# Reshaping an antibody against an Enterococcus DUF3958 protein

The target is a DUF3958 domain-containing protein from Enterococcus: MEKKQHRQQELEEQYDEEVQRIRQQQKKLNEQFIHFRRETGRLVEKVMHFTKNDSWNNRRFYQVMEQNNRVIRQAKNHYMQQLEEKARELTKHHQEELEKFQE

The starting antibody Fv, numbered sequentially along each chain: VH: QVQLQQSGPELEKPGASVKISCKASGYTFTLDAINWVKQSHGKSLEWIGLIYFYPGSASYNQKFRGKATLTVDKSSSTAYMDLLSLTSEDSAVYFCARTHLLDYEDYYWGSGTPVTVSS VL: DIELTQSPAIMSASPGEKVTMTCSASSSNAIIHWYQQKSGTSPKRWIYDNSNLDSGVPGRFSGSGSGNSYSLTISSVEAEDDATYYCQQDDSYPYTFGSGTKVEIK

Predicted structure:
Amino acid sequence: MEKKQHRQQELEEQYDEEVQRIRQQQKKLNEQFIHFRRETGRLVEKVMHFTKNDSWNNRRFYQVMEQNNRVIRQAKNHYMQQLEEKARELTKHHQEELEKFQE
Amino acid sequence: QVQLQQSGPELEKPGASVKISCKASGYTFTLDAINWVKQSHGKSLEWIGLIYFYPGSASYNQKFRGKATLTVDKSSSTAYMDLLSLTSEDSAVYFCARTHLLDYEDYYWGSGTPVTVSS
Amino acid sequence: DIELTQSPAIMSASPGEKVTMTCSASSSNAIIHWYQQKSGTSPKRWIYDNSNLDSGVPGRFSGSGSGNSYSLTISSVEAEDDATYYCQQDDSYPYTFGSGTKVEIK
Repeated sequence: MEKKQHRQQELEEQYDEEVQRIRQQQKKLNEQFIHFRRETGRLVEKVMHFTKNDSWNNRRFYQVMEQNNRVIRQAKNHYMQQLEEKARELTKHHQEELEKFQE
Repeated sequence: QVQLQQSGPELEKPGASVKISCKASGYTFTLDAINWVKQSHGKSLEWIGLIYFYPGSASYNQKFRGKATLTVDKSSSTAYMDLLSLTSEDSAVYFCARTHLLDYEDYYWGSGTPVTVSS
Repeated sequence: DIELTQSPAIMSASPGEKVTMTCSASSSNAIIHWYQQKSGTSPKRWIYDNSNLDSGVPGRFSGSGSGNSYSLTISSVEAEDDATYYCQQDDSYPYTFGSGTKVEIK
């Protein structure tokens, strides 16, 4: 009885630690991504201010910026999804381990 | 803090034109765009297009080319949408929304401009 | 054009229930935003970039998804969540919206 409860408590603690690590990775990834985009935006505003160019090149610039932003957003979302999938697999494994203690 | 002030309700006859305004309070950045969205009868949302304040470049949903024209007045931080050759199908609420190309946390909607086209 | 199909069109829930609504995209790896609209008001962006909560959005909301399927989940609904929720993509022009999921709280 006490050995079973002790082992179950250890499994819960290990699960909580592993999920917490994934959530911290997701938080850090999101924070770094937001910071990067804001800093990039500040640099772009400075460049656009100094060039003051209203030619065809400015239209192409927006198109390139939009495309690059889309690629970067998709990459970040892909990594976020990989972390979420890992969390789902941890939860599934944890539920399967808990079922072994039920009789 | 930052708000979008839209012009008031419009009642028009078929075949007429209307010009809707969207004034940003505060300053605008080069990467700021005003999006325009149509909401028909309180259900469907349709993106009409967007316009950057600099250089005043617009991108349109092809469905609305020839119907809608987007412009900006940089000195007043105001965006405009002209709707041409109105029909009853143009009756809707029209929203403007301010977005930033790189910082998606910077996001604001206007309160909407109802347009009613009656025969 | 990327078509967004939302389901269900209407759902009912009691306070405290978990609800999940879906948005299917006709193109894979879309970038999805979610909007909440209450009767007589402007849509309000609720979740952006698939999973980021906008400022002031309660923690009971979450967004997830990949490939062609995206979801908004409310872990424990409250009366104030009675609204219509729209998904929207800005991955390619023209930007498009789903037809909405109306959530009615009993």

Every structure and binding outcome here comes from a computed prediction of the interface, not from a measurement.

## Light-chain positions 31 and 49

Is replacing light-chain Ile31 with Arg and Asp49 with Asn a gain, a loss or neutral for binding? A large predicted loss. Originally, Ile31 rests against target Arg70, Arg73 and Gln74, while Asp49 forms salt bridges with target Arg37 and Arg73. The variant cannot be placed reliably, plausibly because it adds positive charge and removes negative charge beside these arginines.

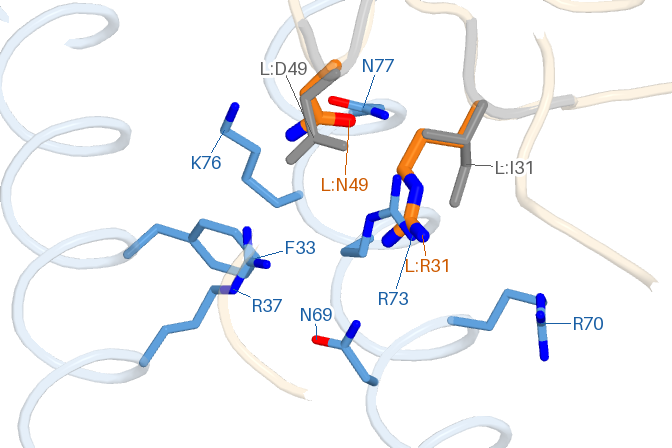
Light-chain Ile31 to Arg and Asp49 to Asn, overlaid on the earlier pose near target Arg37, Arg70 and Arg73, with old side chains gray, new ones orange and target residues blue. The close-ups each come from a single predicted structure, whose polar contacts are dashed; the text follows the consensus of the predictions, so the two can differ.

## The heavy-chain loops and their light-chain neighbours

How do heavy-chain Tyr54 to Pro and Leu102 to Val, with light-chain Tyr95 to Arg, alter recognition of the target? Predicted recognition is about the same, and the starting design stays. Pro54 loses a backbone hydrogen bond to target Tyr62. Val102 meets target Arg37 and Gly41, where leucine reached Thr40, Met65 and Asn69, and Arg95 only grazes target Glu66.

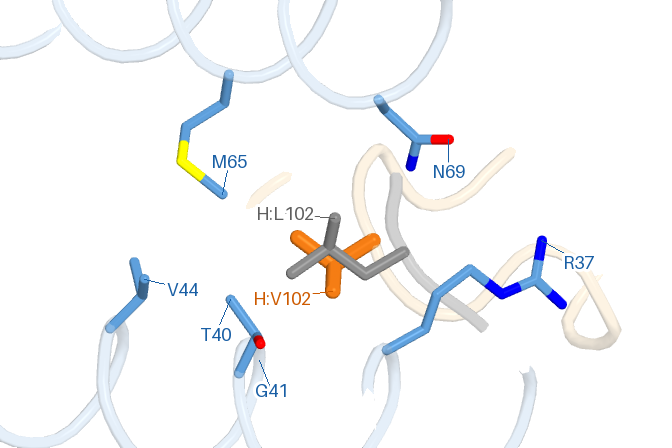
Heavy-chain Leu102 to Val, with target Arg37, Thr40, Gly41, Met65 and Asn69.

What is the binding outcome of heavy-chain Leu31 to Ile? Predicted binding is impaired. Leucine lies against target Val44 and makes a backbone hydrogen bond to Glu45. Isoleucine branches closer to the backbone and may fit less easily, though there is no dependable pose to confirm this.

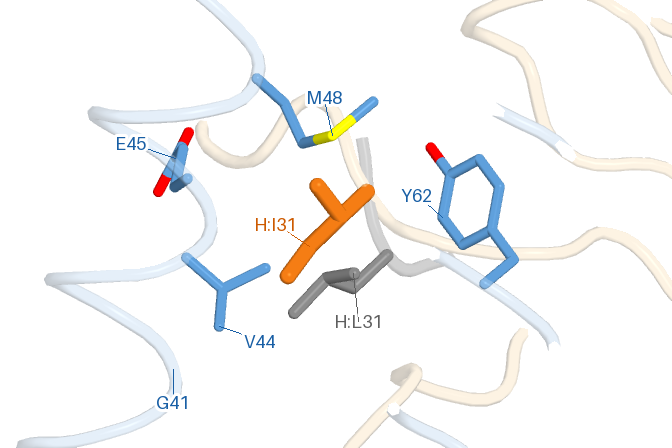
Heavy-chain Leu31 to Ile, beside target Val44, Glu45 and Tyr62.

## The light chain opposite the target's arginines

Does light-chain Asp49 to Ser count as a gain, a loss or neutral? A predicted loss. The variant's placement is uncertain, but a short, uncharged serine cannot reproduce the salt bridges to target Arg37 and Arg73. This lone replacement suggests that the acid matters.

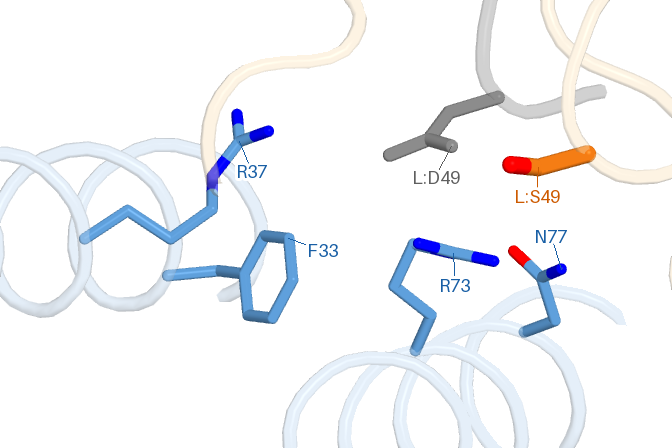
Light-chain Asp49 to Ser, near target Arg37 and Arg73.

What do light-chain Asp90 to Glu and Tyr93 to Asp do to recognition? It is predicted to worsen. Glu90 keeps the salt bridge to target Arg73, while position 93 trades a hydrogen bond with target Glu66 for a salt bridge with Arg70. Elsewhere, heavy-chain Asp32 comes close to target Glu45. Repulsion there may offset the new pairing, but neither replacement can be blamed alone.

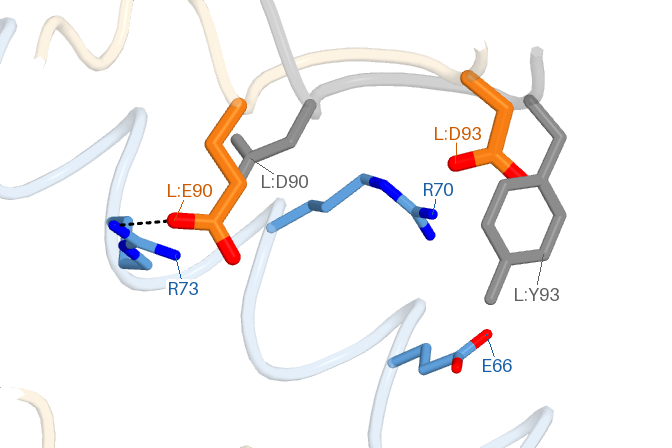
Light-chain Asp90 to Glu and Tyr93 to Asp, with target Glu66, Arg70 and Arg73.

## CDR-H2 beside target Tyr62

How does binding fare with heavy-chain Tyr54 to Lys? Predicted binding improves, and this variant becomes the running best. Tyrosine made a backbone hydrogen bond to target Tyr62, which lysine hardly reaches. Light-chain Ile31 gains contact with target Asn77, and heavy-chain Leu102 loses contact with target Met65. These changes do not readily explain the improvement.

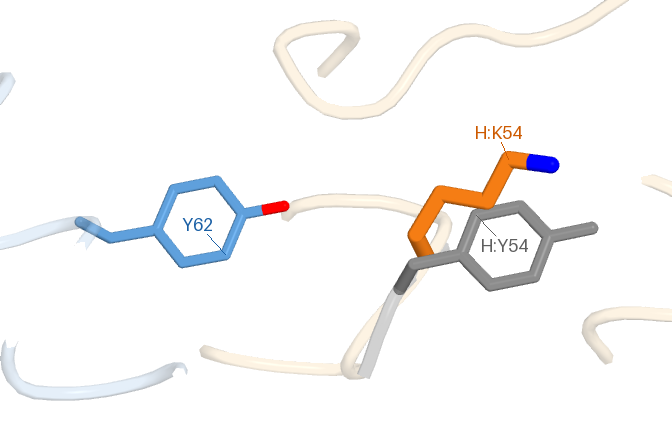
Heavy-chain Tyr54 to Lys, beside target Tyr62.

## The light chain around target Gln74

Is light-chain Asp91 to Pro a gain, a loss or neutral? A predicted loss against the running best. Aspartate makes a backbone hydrogen bond to target Arg70 and a hydrogen bond to Gln74, whereas proline simply leans on both. Heavy-chain Asp103 also loses its salt bridge to target Arg38, so proline's rigidity may have effects beyond its own loop.

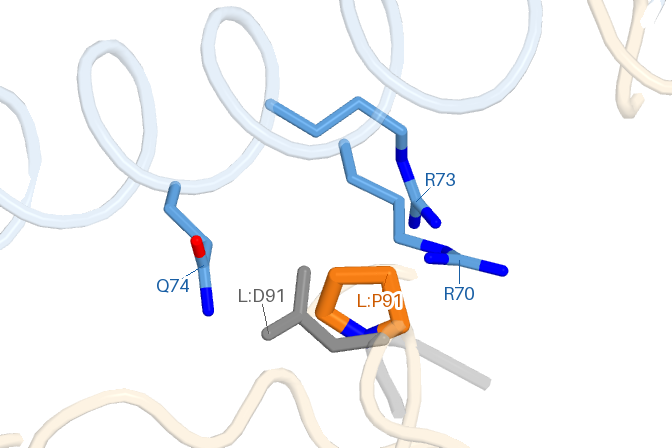
Light-chain Asp91 to Pro, with target Arg70, Arg73 and Gln74.

How does light-chain Ile31 to Asp alter recognition? Modelled recognition worsens. Isoleucine sits against target Arg73 and Asn77; aspartate instead hydrogen-bonds to Gln74, and the pose shifts. Even near arginines, a nonpolar side chain can apparently serve better than an acid.

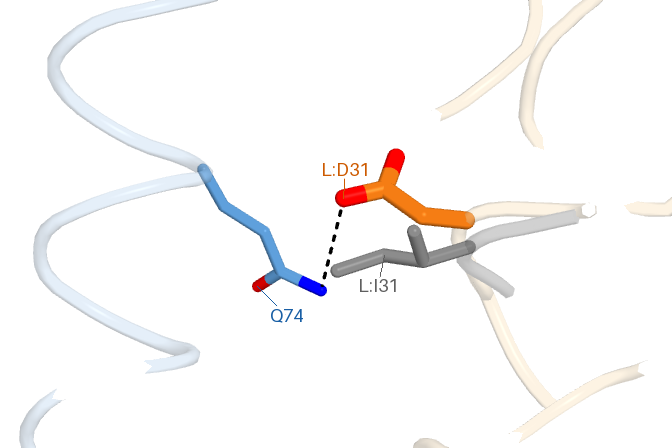
Light-chain Ile31 to Asp beside target Gln74, with the old binder overlaid on the new pose.

## Around target Glu66

What is the binding outcome of heavy-chain Tyr52 to Asn and Leu101 to Phe, plus light-chain Asp49 to Asn? Predicted binding is severely impaired. In the running best, Tyr52 hydrogen-bonds to target Glu66, Leu101 lies against target Met65, Glu66 and Asn69, and Asp49 pairs with target Arg73 and Lys76. No trustworthy pose emerges, and this round cannot separate the replacements' effects.

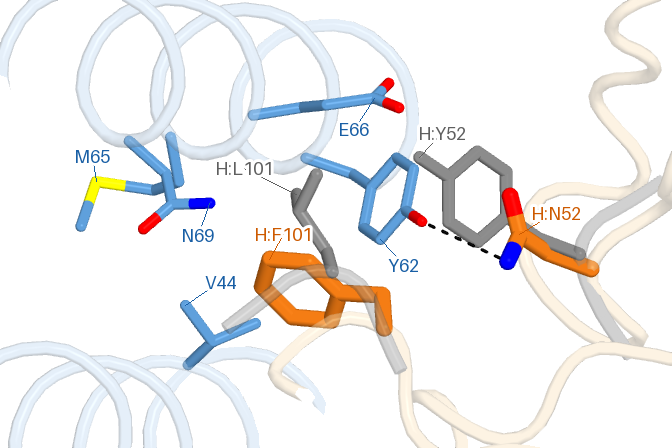
Heavy-chain Leu101 to Phe and Tyr52 to Asn, near target Tyr62, Met65, Glu66 and Asn69.

Is heavy-chain Tyr52 to Asn alone a gain, a loss or neutral? A large predicted loss. The shorter asparagine still touches target Tyr62 but gives up both packing and hydrogen bonding with Glu66. Heavy-chain Thr30 also loses its hydrogen bonds to target Glu45 and Tyr62, suggesting that Tyr52 helps seat the neighbouring loop.

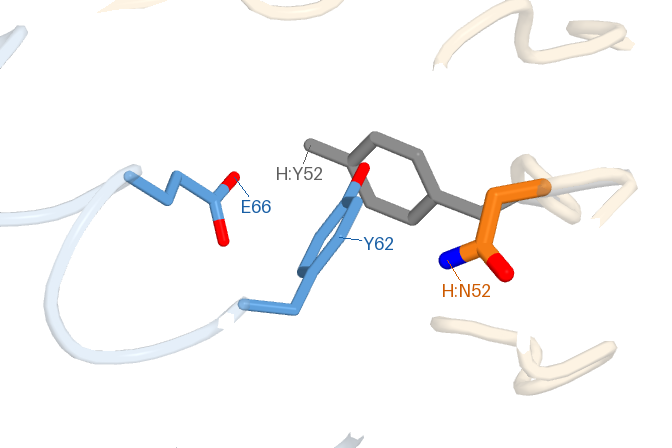
Heavy-chain Tyr52 to Asn, with target Tyr62 and Glu66.

## Both chains along the target helices

How does recognition respond to heavy-chain Tyr104 to Lys, with light-chain Tyr48 to Arg and Asp90 to Asn? It is predicted to worsen sharply. Tyr104 hydrogen-bonds to target Arg37 and Arg73, Tyr48 skims target Ile34, and Asp90 forms a salt bridge with target Arg73. The variant has no reliable placement. As in the first round, a more positive surface facing arginines is a plausible cause.

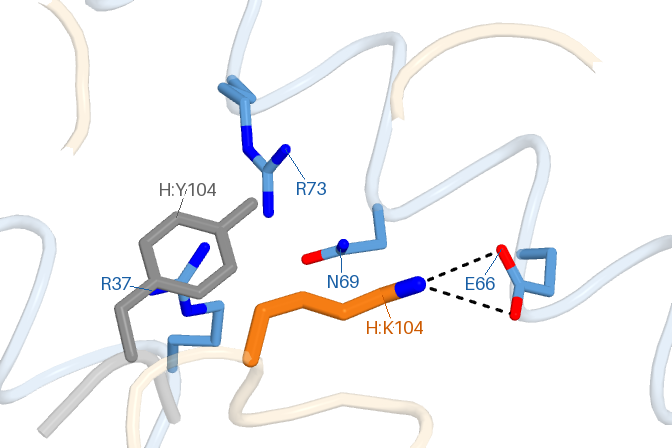
Heavy-chain Tyr104 to Lys, near target Arg37, Asn69 and Arg73.

How does binding fare with light-chain Asp91 to Phe? Predicted binding is impaired. Phenylalanine keeps the backbone hydrogen bond to target Arg70 and rests against Arg70 and Gln74, but loses the hydrogen bond to Gln74. Nonpolar bulk seems a poor substitute for a small polar group here.

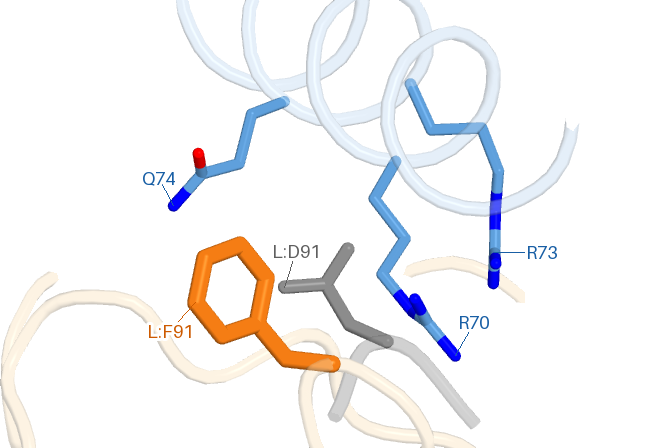
Light-chain Asp91 to Phe, with target Arg70, Arg73 and Gln74.

Do heavy-chain Thr30 to Ala, light-chain Asn29 to Val and light-chain Asp91 to Ser add up to a gain, a loss or neither? The prediction is roughly neutral, so the running best still carries only Lys54. Ala30 loses the side-chain hydrogen bond to target Glu45 but keeps the backbone bonds to Glu45 and Tyr62. Val29 lets go of target Asn77, and Ser91 only brushes target Arg70. New contacts, including heavy-chain Lys54 against target Asn58, may compensate.

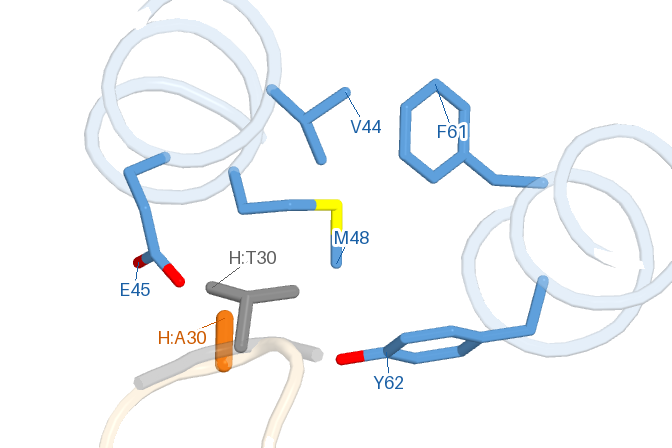
Heavy-chain Thr30 to Ala, near target Glu45, Met48 and Tyr62.

## CDR-H3 position 102 and the CDR-H2 loop

How do heavy-chain Ser57 to Val and Leu102 to Glu alter recognition? Predicted recognition improves, and both enter the running best. Valine settles against target Arg59, which serine scarcely reached. Glu102 stays against target Arg37 and Thr40, as leucine did, and adds a salt bridge to Arg37. Closer packing, charge pairing or both could be responsible.

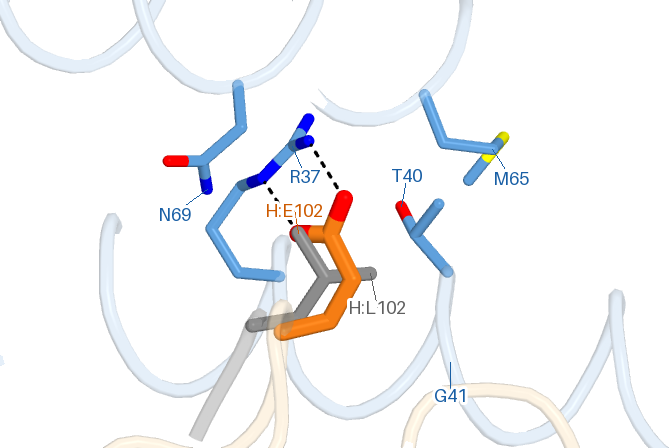
Heavy-chain Leu102 to Glu, with target Arg37, Thr40 and Gly41.

What is the binding outcome of heavy-chain Pro55 to Arg and Glu102 to Phe, with light-chain Asn52 to Asp? Predicted binding improves, and all three are carried forward. Where Pro55 touched target Asn57 and Tyr62, the longer arginine reaches Met48, Asn53 and Tyr62 and hydrogen-bonds to Asn58.

Phe102 gives up the salt bridge to target Arg37 but extends its contacts to Met65, Asn68, Asn69 and Ile72. Light-chain Asp52 exchanges a hydrogen bond with target Asn30 for a salt bridge with Lys76. Each looks useful, but the credit belongs to the set.

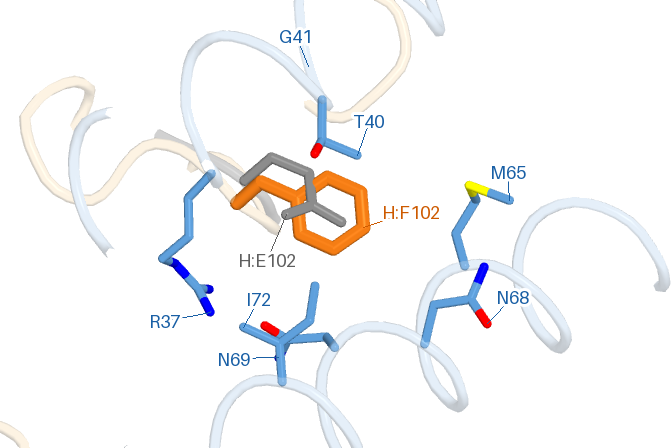
Heavy-chain Glu102 to Phe, among target Arg37, Thr40, Met65, Asn68, Asn69 and Ile72.

Is heavy-chain Arg55 to Ser a gain, a loss or neutral? A predicted loss, so arginine stays. Serine touches target Asn57 and hydrogen-bonds to Tyr62, but no longer reaches Met48, Asn53 or Asn58. Heavy-chain Thr30 also loses its backbone bonds to target Glu45 and Tyr62. Arginine's reach probably contributes here.

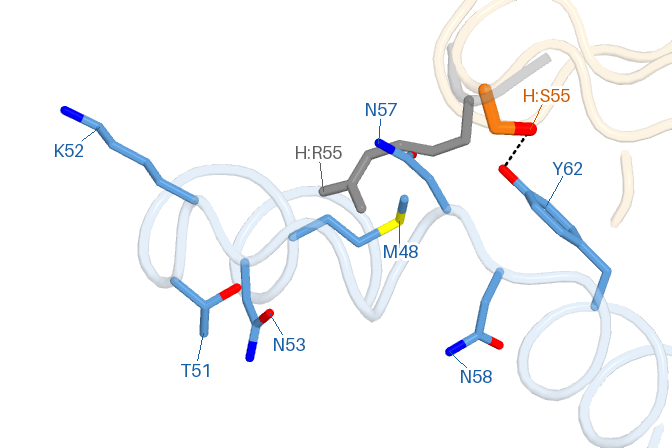
Heavy-chain Arg55 to Ser, near target Met48, Asn53, Asn57, Asn58 and Tyr62.

## The whole interface

The best design overall is: VH: QVQLQQSGPELEKPGASVKISCKASGYTFTLDAINWVKQSHGKSLEWIGLIYFKRGVASYNQKFRGKATLTVDKSSSTAYMDLLSLTSEDSAVYFCARTHLFDYEDYYWGSGTPVTVSS VL: DIELTQSPAIMSASPGEKVTMTCSASSSNAIIHWYQQKSGTSPKRWIYDNSDLDSGVPGRFSGSGSGNSYSLTISSVEAEDDATYYCQQDDSYPYTFGSGTKVEIK

It carries heavy-chain Tyr54 to Lys, Pro55 to Arg, Ser57 to Val and Leu102 to Phe, plus light-chain Asn52 to Asp. Its interface is modelled with confidence, and its predicted binding is far better than the starting design's.

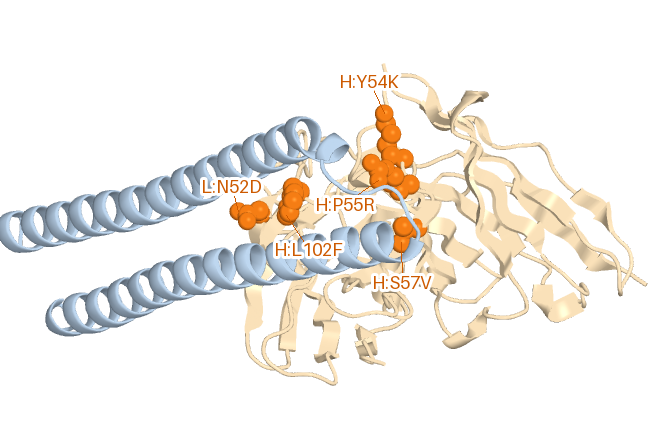
The final complex, with the target pale blue, the binder pale orange and side chains that differ from the start as orange spheres.

On the heavy chain, the predictions favor a tyrosine at 52 spanning target Tyr62 and Glu66, leucine at 31 against target Val44, and a long arginine at 55 reaching target Asn58. Lysine beats tyrosine at 54 for unclear reasons. They also favor designs with a small nonpolar valine at 57 and a broad aromatic ring at 102, although neither was tested alone.

On the light chain, they favor acids facing the target's positive charges: Asp49 and Asp52 by target Lys76, and Asp90 and Asp91 by target Arg73. Single replacements support this at 49 and 91, though serine at 91 is tolerated in combination. Position 31 does best with its nonpolar isoleucine.

The predictions argue against adding positive charge opposite target Arg37 and Arg73, shortening heavy-chain Tyr52 or Arg55, and putting proline or phenylalanine at light-chain 91. They favor opposite charges where these fit alongside the existing packing and hydrogen bonds, since a new salt bridge does not by itself ensure a better design.